The binder, a nanobody, covers a mostly helical patch on a bacterial protein: two helices, the loop between them and the edge of a neighboring strand. The patch has a greasy center, with charged and polar groups around it. The protein is the cytotoxic translational repressor of a toxin-antitoxin stability system, and the chain shown may be only one domain of it.

Target sequence: MPAKVPPFKLQFETIFLESYSRLKPTEQKVIDKAVRRLTTNPRHPSLAIHKAKNAEGKYAEGGNDVFIAYASKSLRVTFEYGPKPGMIAFRNCGYHETCERKI

Starting nanobody: QVQLQESGGGLVQPGGSLRLSCAASGRTDDIYTVSWFRQAPGKEREFVAVARLGGDVVFYADSVQGRFTVSRDDAKNTVYLQMNSLKPEDTAVYYCAIRTEDSGGGVSLYWGQGTQVTVSA

Predicted complex (target, then binder):
């Protein structure tokens, strides 16, 4: 049987914590689910991950790219791969207009 | 309204551990988010951790990830912050905060009075 890939190790920007804390309970539940999916399977179809066009990331491990994942039709999570292999650094979350403006 | 009481702070050597408690009383039915903050002398207050009540994911600040753990005891309306591998930089007053949402969608934020944690050789 093929070996399973271990889950990503995570870190979170302060802005992510702030944005999350202001969401309503149902929105927080949606963000929780997206984070879990990203941690175990970034290729999950519901995430519809794409590269942010006008954002520069911090980590060379992820090519200095910032990525956007769908948590729902209206909610987003932004992140980078890094700082080391096997890690995801979460940048922000929330409604797509607000989250992408402060990617 | 809700009242919060932090406890469990103290003086500890580097590498030591402490467990902070945040006990909630009053009208606790509407609590949906629990946060831990800290503030060191001369510095701005910063997030330590945030979680949805009833959720299984806790979001930690980078500086504490892997060292601190949030847990809870629903029967006691109490949230805990287990702090391991403590460093002098962790010295601060630690606060818990909660958000509530009433039936009309109104959101309120409540703070505890804080508990001092001091990490020194």
């Amino acid at each position: 049987m093929p070996a399973k890939v271990p889950p990503f190790k995570l870190q979170f920007e302060t802005i992510f914590l702030e944005s999350y804390s202001r969401l309503k309970p149902t929105e927080q539940k949606v963000i929780d689910k997206a984070v879990r999916r990203l941690t175990t399977n970034p290729r999950h179809p519901s995430l519809a991950i794409h590269k942010a066009k006008n954002a520069e990331g911090k980590y060379a491990e992820g090519g200095n790219d910032v990525f956007i994942a769908y948590a729902s039709k209206s909610l987003r999570v932004t992140f980078e791969y890094g700082p080391k292999p096997g890690m995801i650094a979460f940048r922000n979350c929330g409604y797509h207009e607000t989250c992408e403006r402060k990617i | 309204q809700v009242q919060l009481q932090e406890s469990g702070g103290g003086l500890v050597q580097p590498g030591g551990s402490l467990r902070l408690s945040c006990a909630a009383s009053g009208r606790t039915d509407d609590i949906y988010t629990v946060s831990w903050f800290r503030q060191a002398p001369g510095k701005e207050r910063e997030f330590v951790a945030v979680a949805r009540l009833g959720g299984d994911v806790v979001f930690y600040a980078d500086s504490v990830q892997g060292r601190f753990t949030v847990s809870r005891d629903d029967a006691k309306n109490t949230v805990y912050l287990q702090m391991n591998s403590l460093k002098p930089e962790d010295t601060a007053v630690y606060y818990c905060a909660i958000r509530t949402e009433d039936s009309g969608g109104g959101v309120s934020l409540y703070w505890g009075q804080g508990t001092q944690v001091t990490v020194s050789a």

Residues are numbered sequentially along each chain, so the nanobody's numbers need not match standard antibody schemes.

Everything said here about binding comes from computed structures and computed comparisons; nothing was measured.

In the starting model, the binder's F59 sat in the greasy center against the target's F12, F16, Y20 and V35. Beside it, V50 and the framework residue F47 covered L17 and S21, with V50 also on Y20 and F47 on E18. R52 lay along Q28 and K29 and formed a salt bridge with D32. Y32 rested on K24, P25 and Q28, and T33 hydrogen-bonded to Q28. D56 paired with R36, V57 lay against D32, and D62 touched Q11. From the third loop, R99 hydrogen-bonded to the backbone of S21, E101 formed a salt bridge with K24, and the backbone of G105 hydrogen-bonded to K24.

Each design below was built on the best one so far, called the reference. The starting nanobody was the first reference.

**Design 1: Y32L and R52A**

Introducing Y32L and R52A together was predicted to lower binding to the target by a large margin, so the reference stayed as it was. Y32 had covered K24, P25 and Q28 with its aromatic ring, while R52 had touched Q28 and K29 and paired with D32. With leucine and alanine there, the model did not settle on a reliable placement, so no new contacts can be read from it. Alanine has no charge to offer D32, which probably contributed, but the pair cannot be separated.

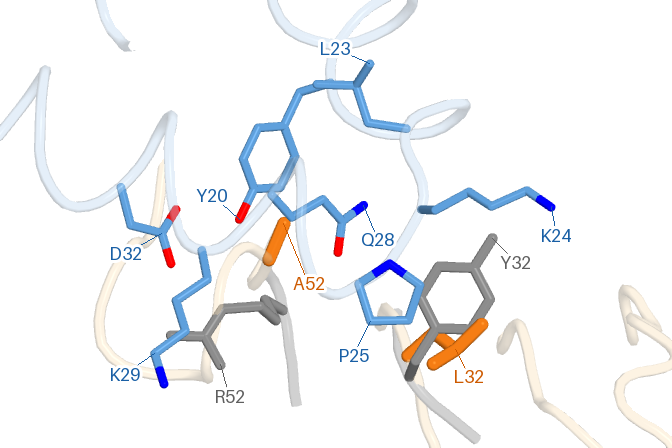
Close-up of Y32L and R52A laid onto the earlier design's pose, with the old side chains in gray, the new ones in orange and target residues including K24, P25, Q28 and D32 in blue. Here and below, any dashes link polar atoms that lie close in one sampled model; the text goes by what most predictions agree on, which may be fewer bonds.

**Design 2: D56E**

Applied to the reference, D56E was predicted to be binding-neutral, and it was not carried forward. D56 had formed a salt bridge with the target's R36. Glutamate keeps the negative charge on a longer side chain, yet it came only marginally near R36, and the neighboring V57 lost its contact with D32. Since the predicted ranking hardly moved, the salt bridge to R36 was probably worth little in this setting.

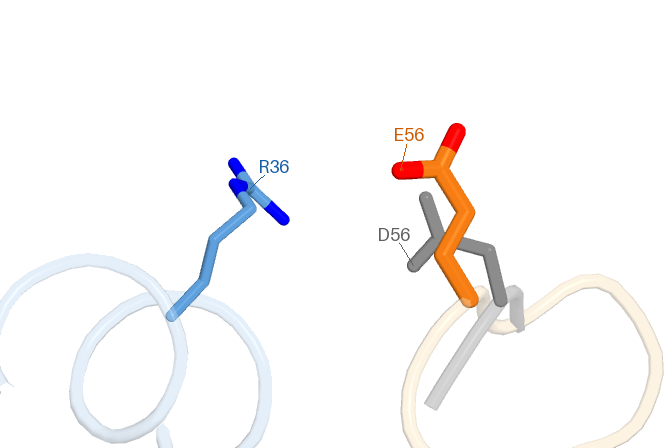
Close-up of D56E beside the target's R36.

**Design 3: G55R**

Carrying G55R, the binder was probably a much weaker one than the reference, which was kept. G55 has no side chain and had only a marginal approach to the target's D32. Arginine might have been expected to suit an acidic neighbor, but no dependable pose emerged. The likelier problem is bulk: a long side chain was added where there had been none.

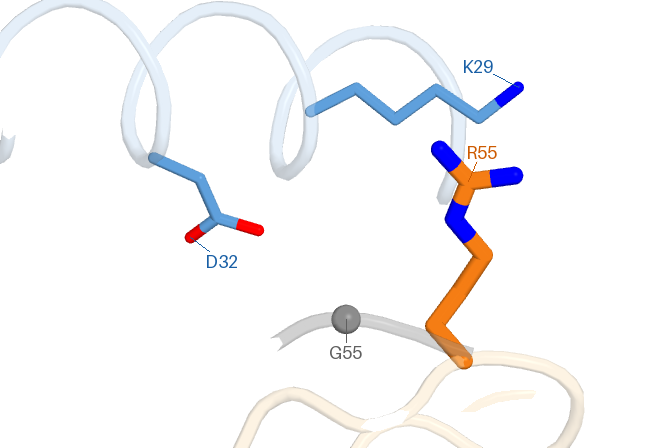
Close-up of G55R near the target's K29 and D32.

**Design 4: T33Y and E101Q**

T33Y and E101Q against the target: unfavorable by prediction, and strongly so. The reference did not change. T33 had hydrogen-bonded to Q28, and E101 had formed a salt bridge with K24. Glutamine is close to glutamate in size but uncharged, so it could not keep that salt bridge; tyrosine is far larger than threonine. Either change may have done the harm, and the uncertain model does not say which.

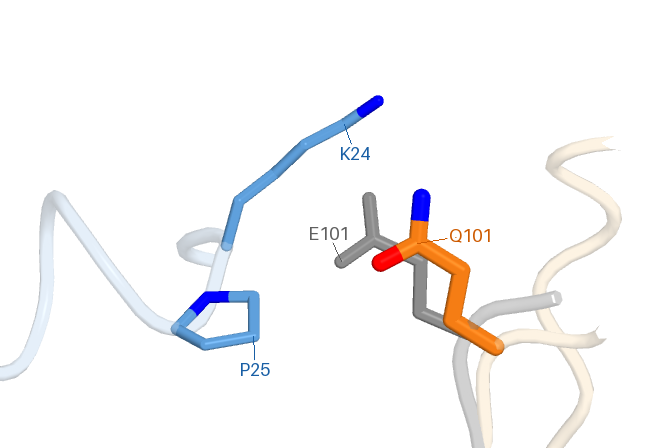
Close-up of E101Q laid onto the earlier design's pose, near the target's K24 and P25.

**Design 5: V57T**

V57T likely favored complex formation: the design was predicted to be better than the reference and replaced it. V57 had rested against the target's D32; T57 made only a slight approach to R36. Elsewhere, the side chain of Y32 gained a hydrogen bond to the backbone of L23, while D56 lost its salt bridge with R36. Threonine's polarity may sit more easily than valine among these charged groups, though the contacts do not fully account for the gain.

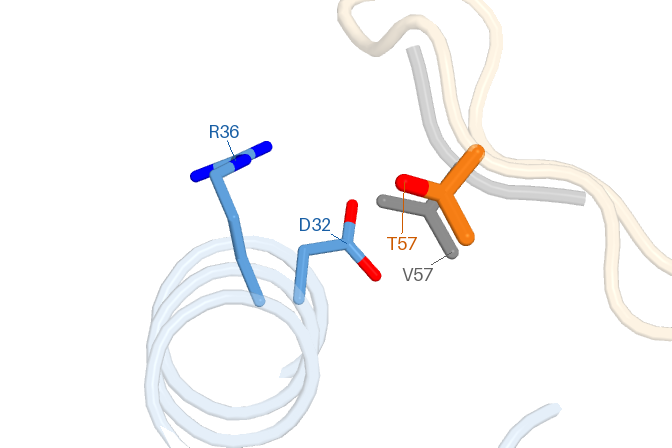
Close-up of V57T near the target's D32 and R36.

**Design 6: Y32R and R52G**

Introducing Y32R and R52G was predicted to lower binding to the target severely, and the reference, now carrying T57, was retained. Y32 had been touching K24, P25 and Q28 and hydrogen-bonding to the backbone of L23. R52 had held its place on Q28 and K29, with its salt bridge to D32. The new model gave no trustworthy placement for either replacement. Arginine at 32 would bring positive charge toward the positive K24, and glycine at 52 removes the side chain altogether; the two effects remain entangled.

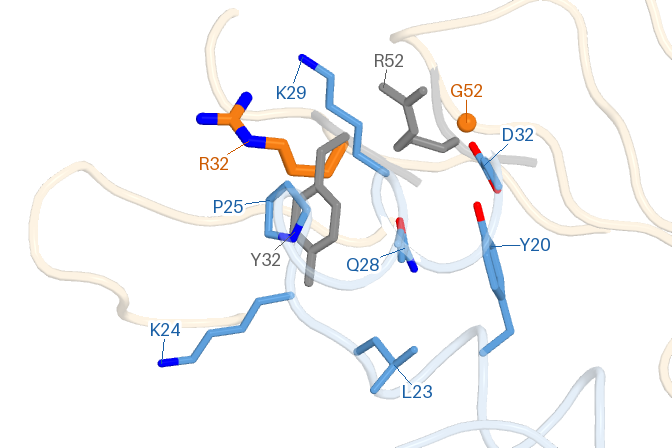
Close-up of Y32R and R52G laid onto the earlier design's pose, with target residues including L23, K24, P25, Q28 and D32.

**Design 7: R52K**

Applied to the reference, R52K was predicted to disfavor binding by a wide margin, and it was dropped. This was the only substitution, so the loss belongs to position 52. Lysine keeps the positive charge that D32 would want, but the interface could no longer be modelled with confidence. Arginine's broader charged end probably matters as well as its charge, since it also had to cover Q28 and K29.

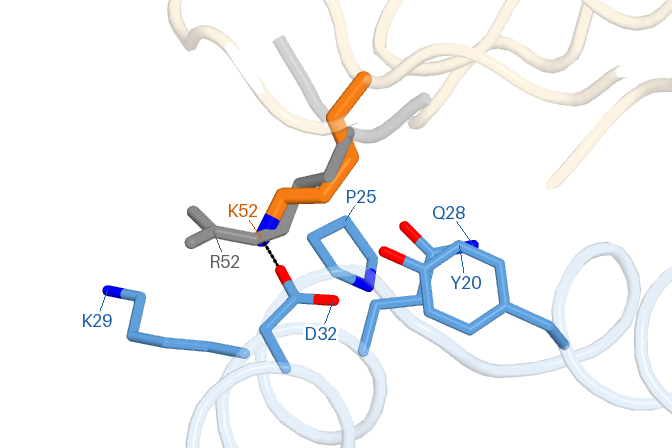
Close-up of R52K near the target's Q28, K29 and D32.

**Design 8: L109D**

Carrying L109D, the binder was probably no different from the reference, which stayed in place. Neither L109 nor D109 held a steady contact with the target. Two contacts did disappear elsewhere: the hydrogen bond from Y32 to the backbone of L23, and the packing of R99 on S21. With the ranking about level, neither seems to have been essential.

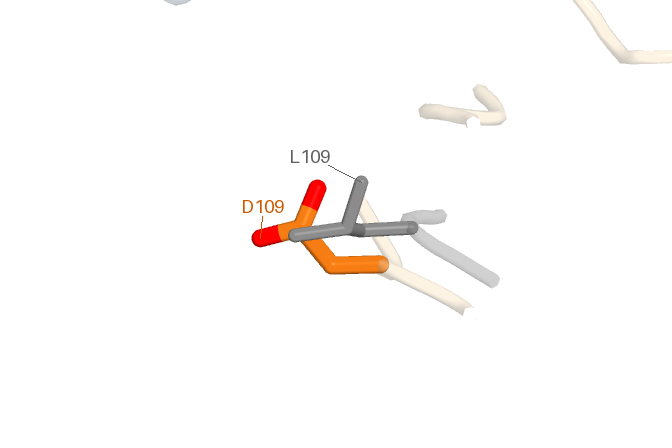
Close-up of L109D, with no target residue close enough to be drawn.

**Design 9: V50Y and R99S**

V50Y and R99S against the target: strongly unfavorable by prediction, leaving the reference unchanged. V50 had filled a small space against L17, Y20 and S21. R99 had touched S21 and hydrogen-bonded to its backbone. Tyrosine is much bulkier than valine, and serine much shorter than arginine, so crowding and lost reach are both plausible causes. The model settled on no clear arrangement, and the shares cannot be divided.

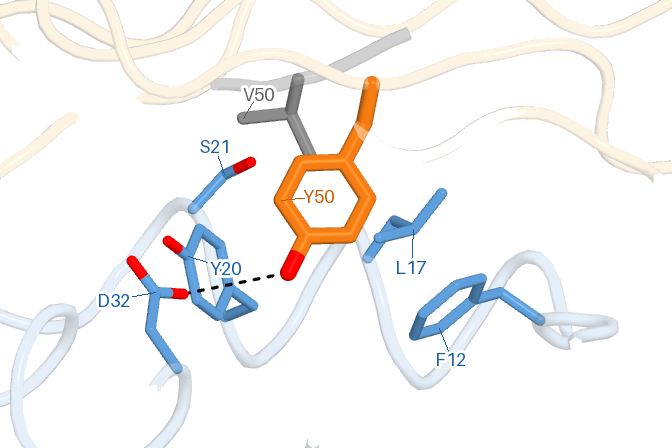
Close-up of V50Y near target residues including L17, Y20 and S21.

**Design 10: F59N**

F59N likely disfavored complex formation, with a large predicted loss, and the reference was kept. F59 had been buried against F12, F16, Y20 and V35. Asparagine is smaller and polar, a poor match for such greasy surroundings, and its position in the complex could not be predicted reliably. As a lone substitution, this ties the loss directly to position 59.

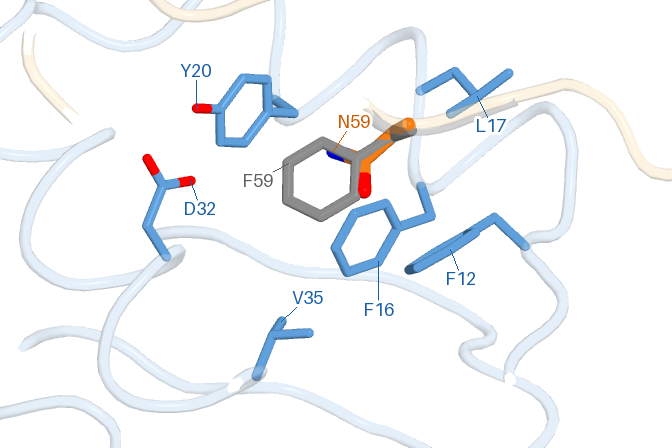
Close-up of F59N laid onto the earlier design's pose, near target residues including F12, F16, Y20 and V35.

**Design 11: T33Q and V107T**

Introducing T33Q and V107T was predicted to raise binding to the target, and this design became the new reference. T33 had hydrogen-bonded to Q28; Q33 instead lay on S21 and hydrogen-bonded to its backbone. V107 had made no steady contact, whereas T107 rested on K24. In exchange, Y32 lost its hydrogen bond to the backbone of L23 and its contacts with K24 and Q28. Glutamine's longer polar side chain may explain the new reach to S21, but the gain belongs to the pair.

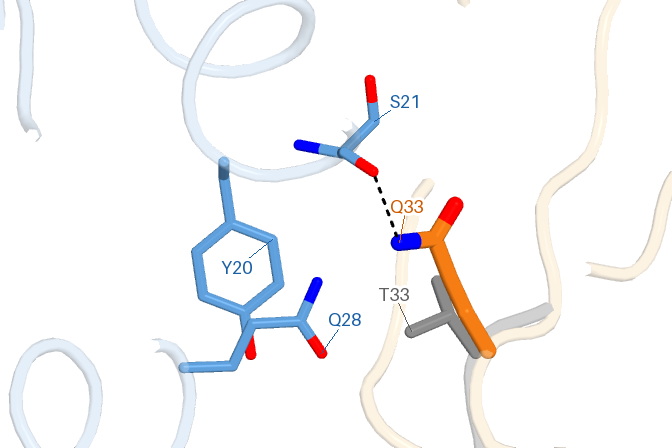
Close-up of T33Q near the target's Y20, S21 and Q28.

**Design 12: R52Q**

Applied to the reference, now with T57, Q33 and T107, R52Q was predicted to disfavor binding heavily, and it was not kept. R52 was still covering Q28 and K29 and pairing with D32. Glutamine is polar but uncharged, so it could not replace the salt bridge, and no reliable pose was found.

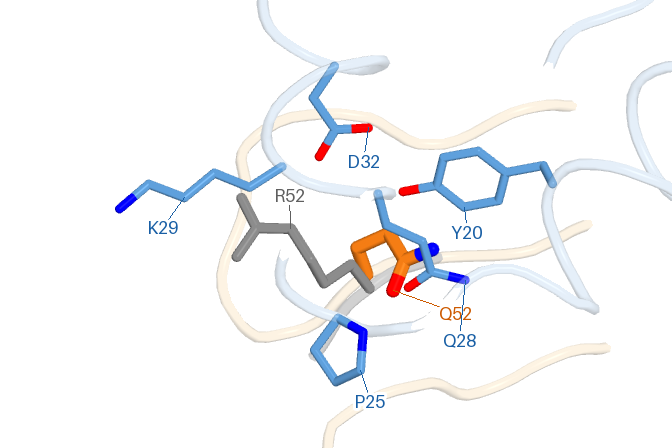
Close-up of R52Q laid onto the earlier design's pose, near target residues including Q28, K29 and D32.

**Design 13: R52M and F59H**

Carrying R52M and F59H, the binder was probably far weaker than the reference, which remained. Methionine has length but no charge for D32. Histidine is aromatic but more polar than the phenylalanine that had rested on F12, F16, Y20, D32 and V35. Both mismatches could have contributed; the model gave neither residue a dependable position.

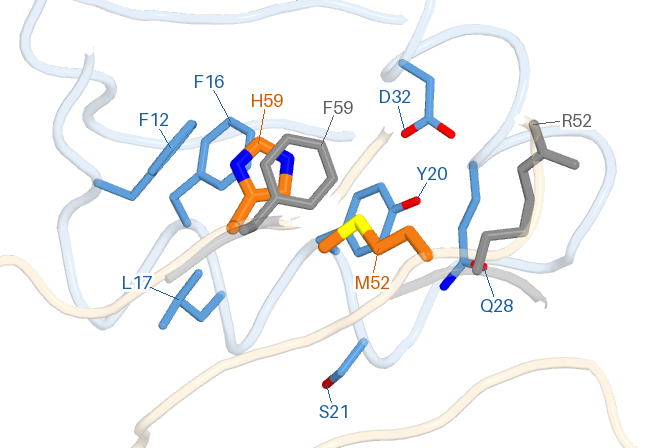
Close-up of R52M and F59H laid onto the earlier design's pose, with target residues including F12, F16, Y20, Q28 and D32.

**Design 14: G104S**

G104S against the target: no effect expected, and the reference was left alone. Neither glycine nor serine made a steady contact with the target here. Adding a small polar side chain away from the interface would be expected to change little.

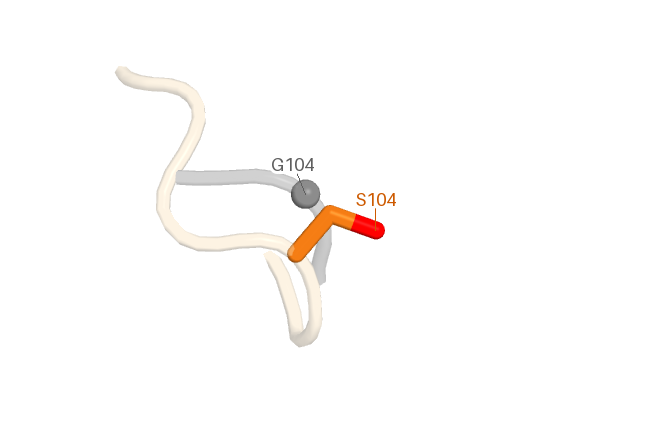
Close-up of G104S, with no target residue close enough to be drawn.

**Design 15: F59L and T107I**

F59L and T107I together likely disfavored complex formation; the predicted loss was plain but not drastic, and the reference stood. L59 kept F12, F16 and Y20 and added L17, but lost D32 and V35. I107 gave up the contact T107 had made with K24, and V50 came away from L17. Leucine is greasy but lacks phenylalanine's flat ring, which may explain the partial fit, although I107 could share the blame.

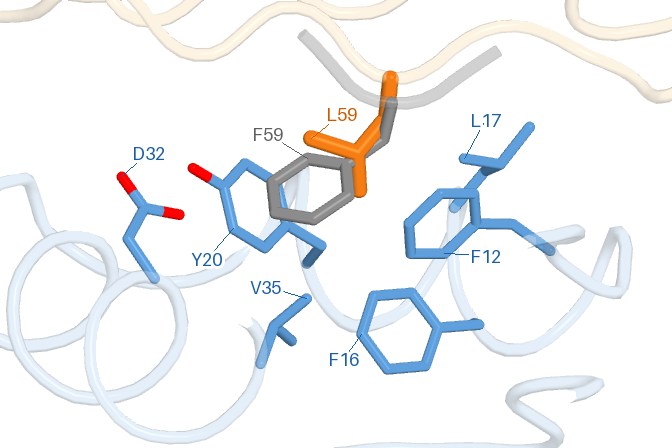
Close-up of F59L near target residues including F12, F16, L17, Y20 and V35.

**Design 16: T107A**

Introducing T107A was predicted to leave binding to the target about intact, so it was not adopted. T107 had rested on K24, and the smaller A107 made no steady contact. That contact therefore seems dispensable, which hints that Q33 mattered more in the earlier paired gain. It is only a hint, because T33Q was never modelled alone.

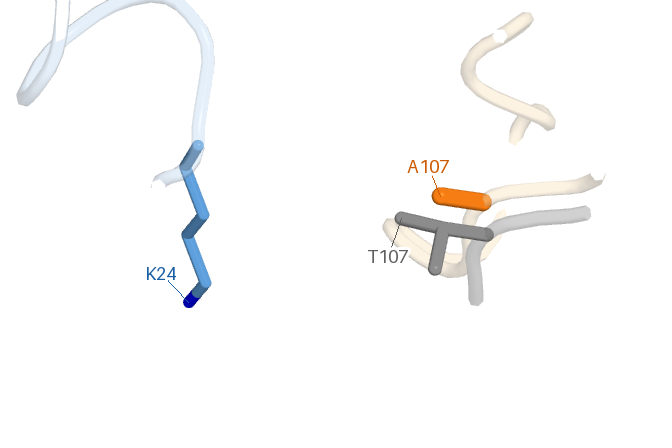
Close-up of T107A near the target's K24.

**The best design and what the target wants**

The best design was the one from Design 11, carrying T33Q, V57T and V107T relative to the start. It was predicted to be far better than the starting nanobody, with a confidently modelled interface.

Final sequence: QVQLQESGGGLVQPGGSLRLSCAASGRTDDIYQVSWFRQAPGKEREFVAVARLGGDTVFYADSVQGRFTVSRDDAKNTVYLQMNSLKPEDTAVYYCAIRTEDSGGGTSLYWGQGTQVTVSA

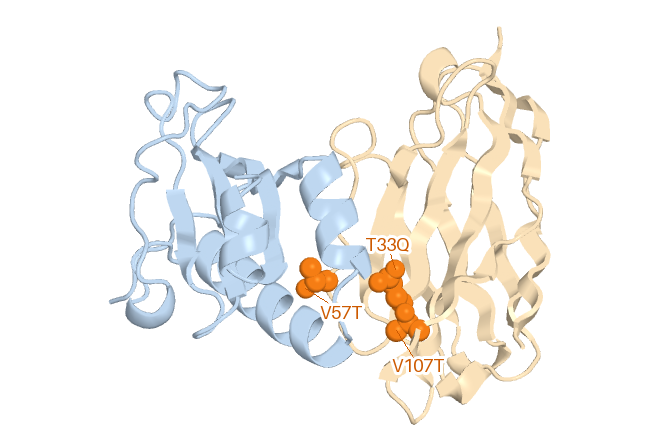
The whole final complex, with the target in pale blue, the binder in pale orange and the side chains that differ from the start as orange spheres.

In the final model, E101 lay against P25 rather than pairing with K24, and Y32 kept only P25. F59, V50, F47, R52, R99 and Q33 carried most of the contacts.

The predictions favor a large, greasy aromatic at binder position 59, facing the target's F12, F16, Y20 and V35. Asparagine alone was very costly there. Histidine and leucine also came with losses, but each had a partner substitution. At position 52 they favor arginine, which can pair with D32 while covering Q28 and K29. Lysine and glutamine each failed badly on their own, so neither charge alone nor polarity alone appears to be enough; alanine, glycine and methionine fared no better in pairs.

Around S21, a polar side chain with reach looks useful. Q33 made that contact in a better design, though it arrived with T107, while tyrosine at 33 appeared in a poor one alongside E101Q. Keeping a small greasy residue at 50 and arginine at 99 is prudent, but their replacements were only tried together. The same caution applies to tyrosine at 32, changed only alongside R52.

Threonine is favored over valine at 57, near D32 and R36. A salt bridge to R36 looks optional: it was lost both in a neutral design and in an improved one. Bulk at 55 is best avoided, judging by arginine there. Positions 104 and 109 tolerated the single changes tried, and 107 accepted alanine in place of threonine, so the predictions favor spending effort on the greasy center and the D32 salt bridge first.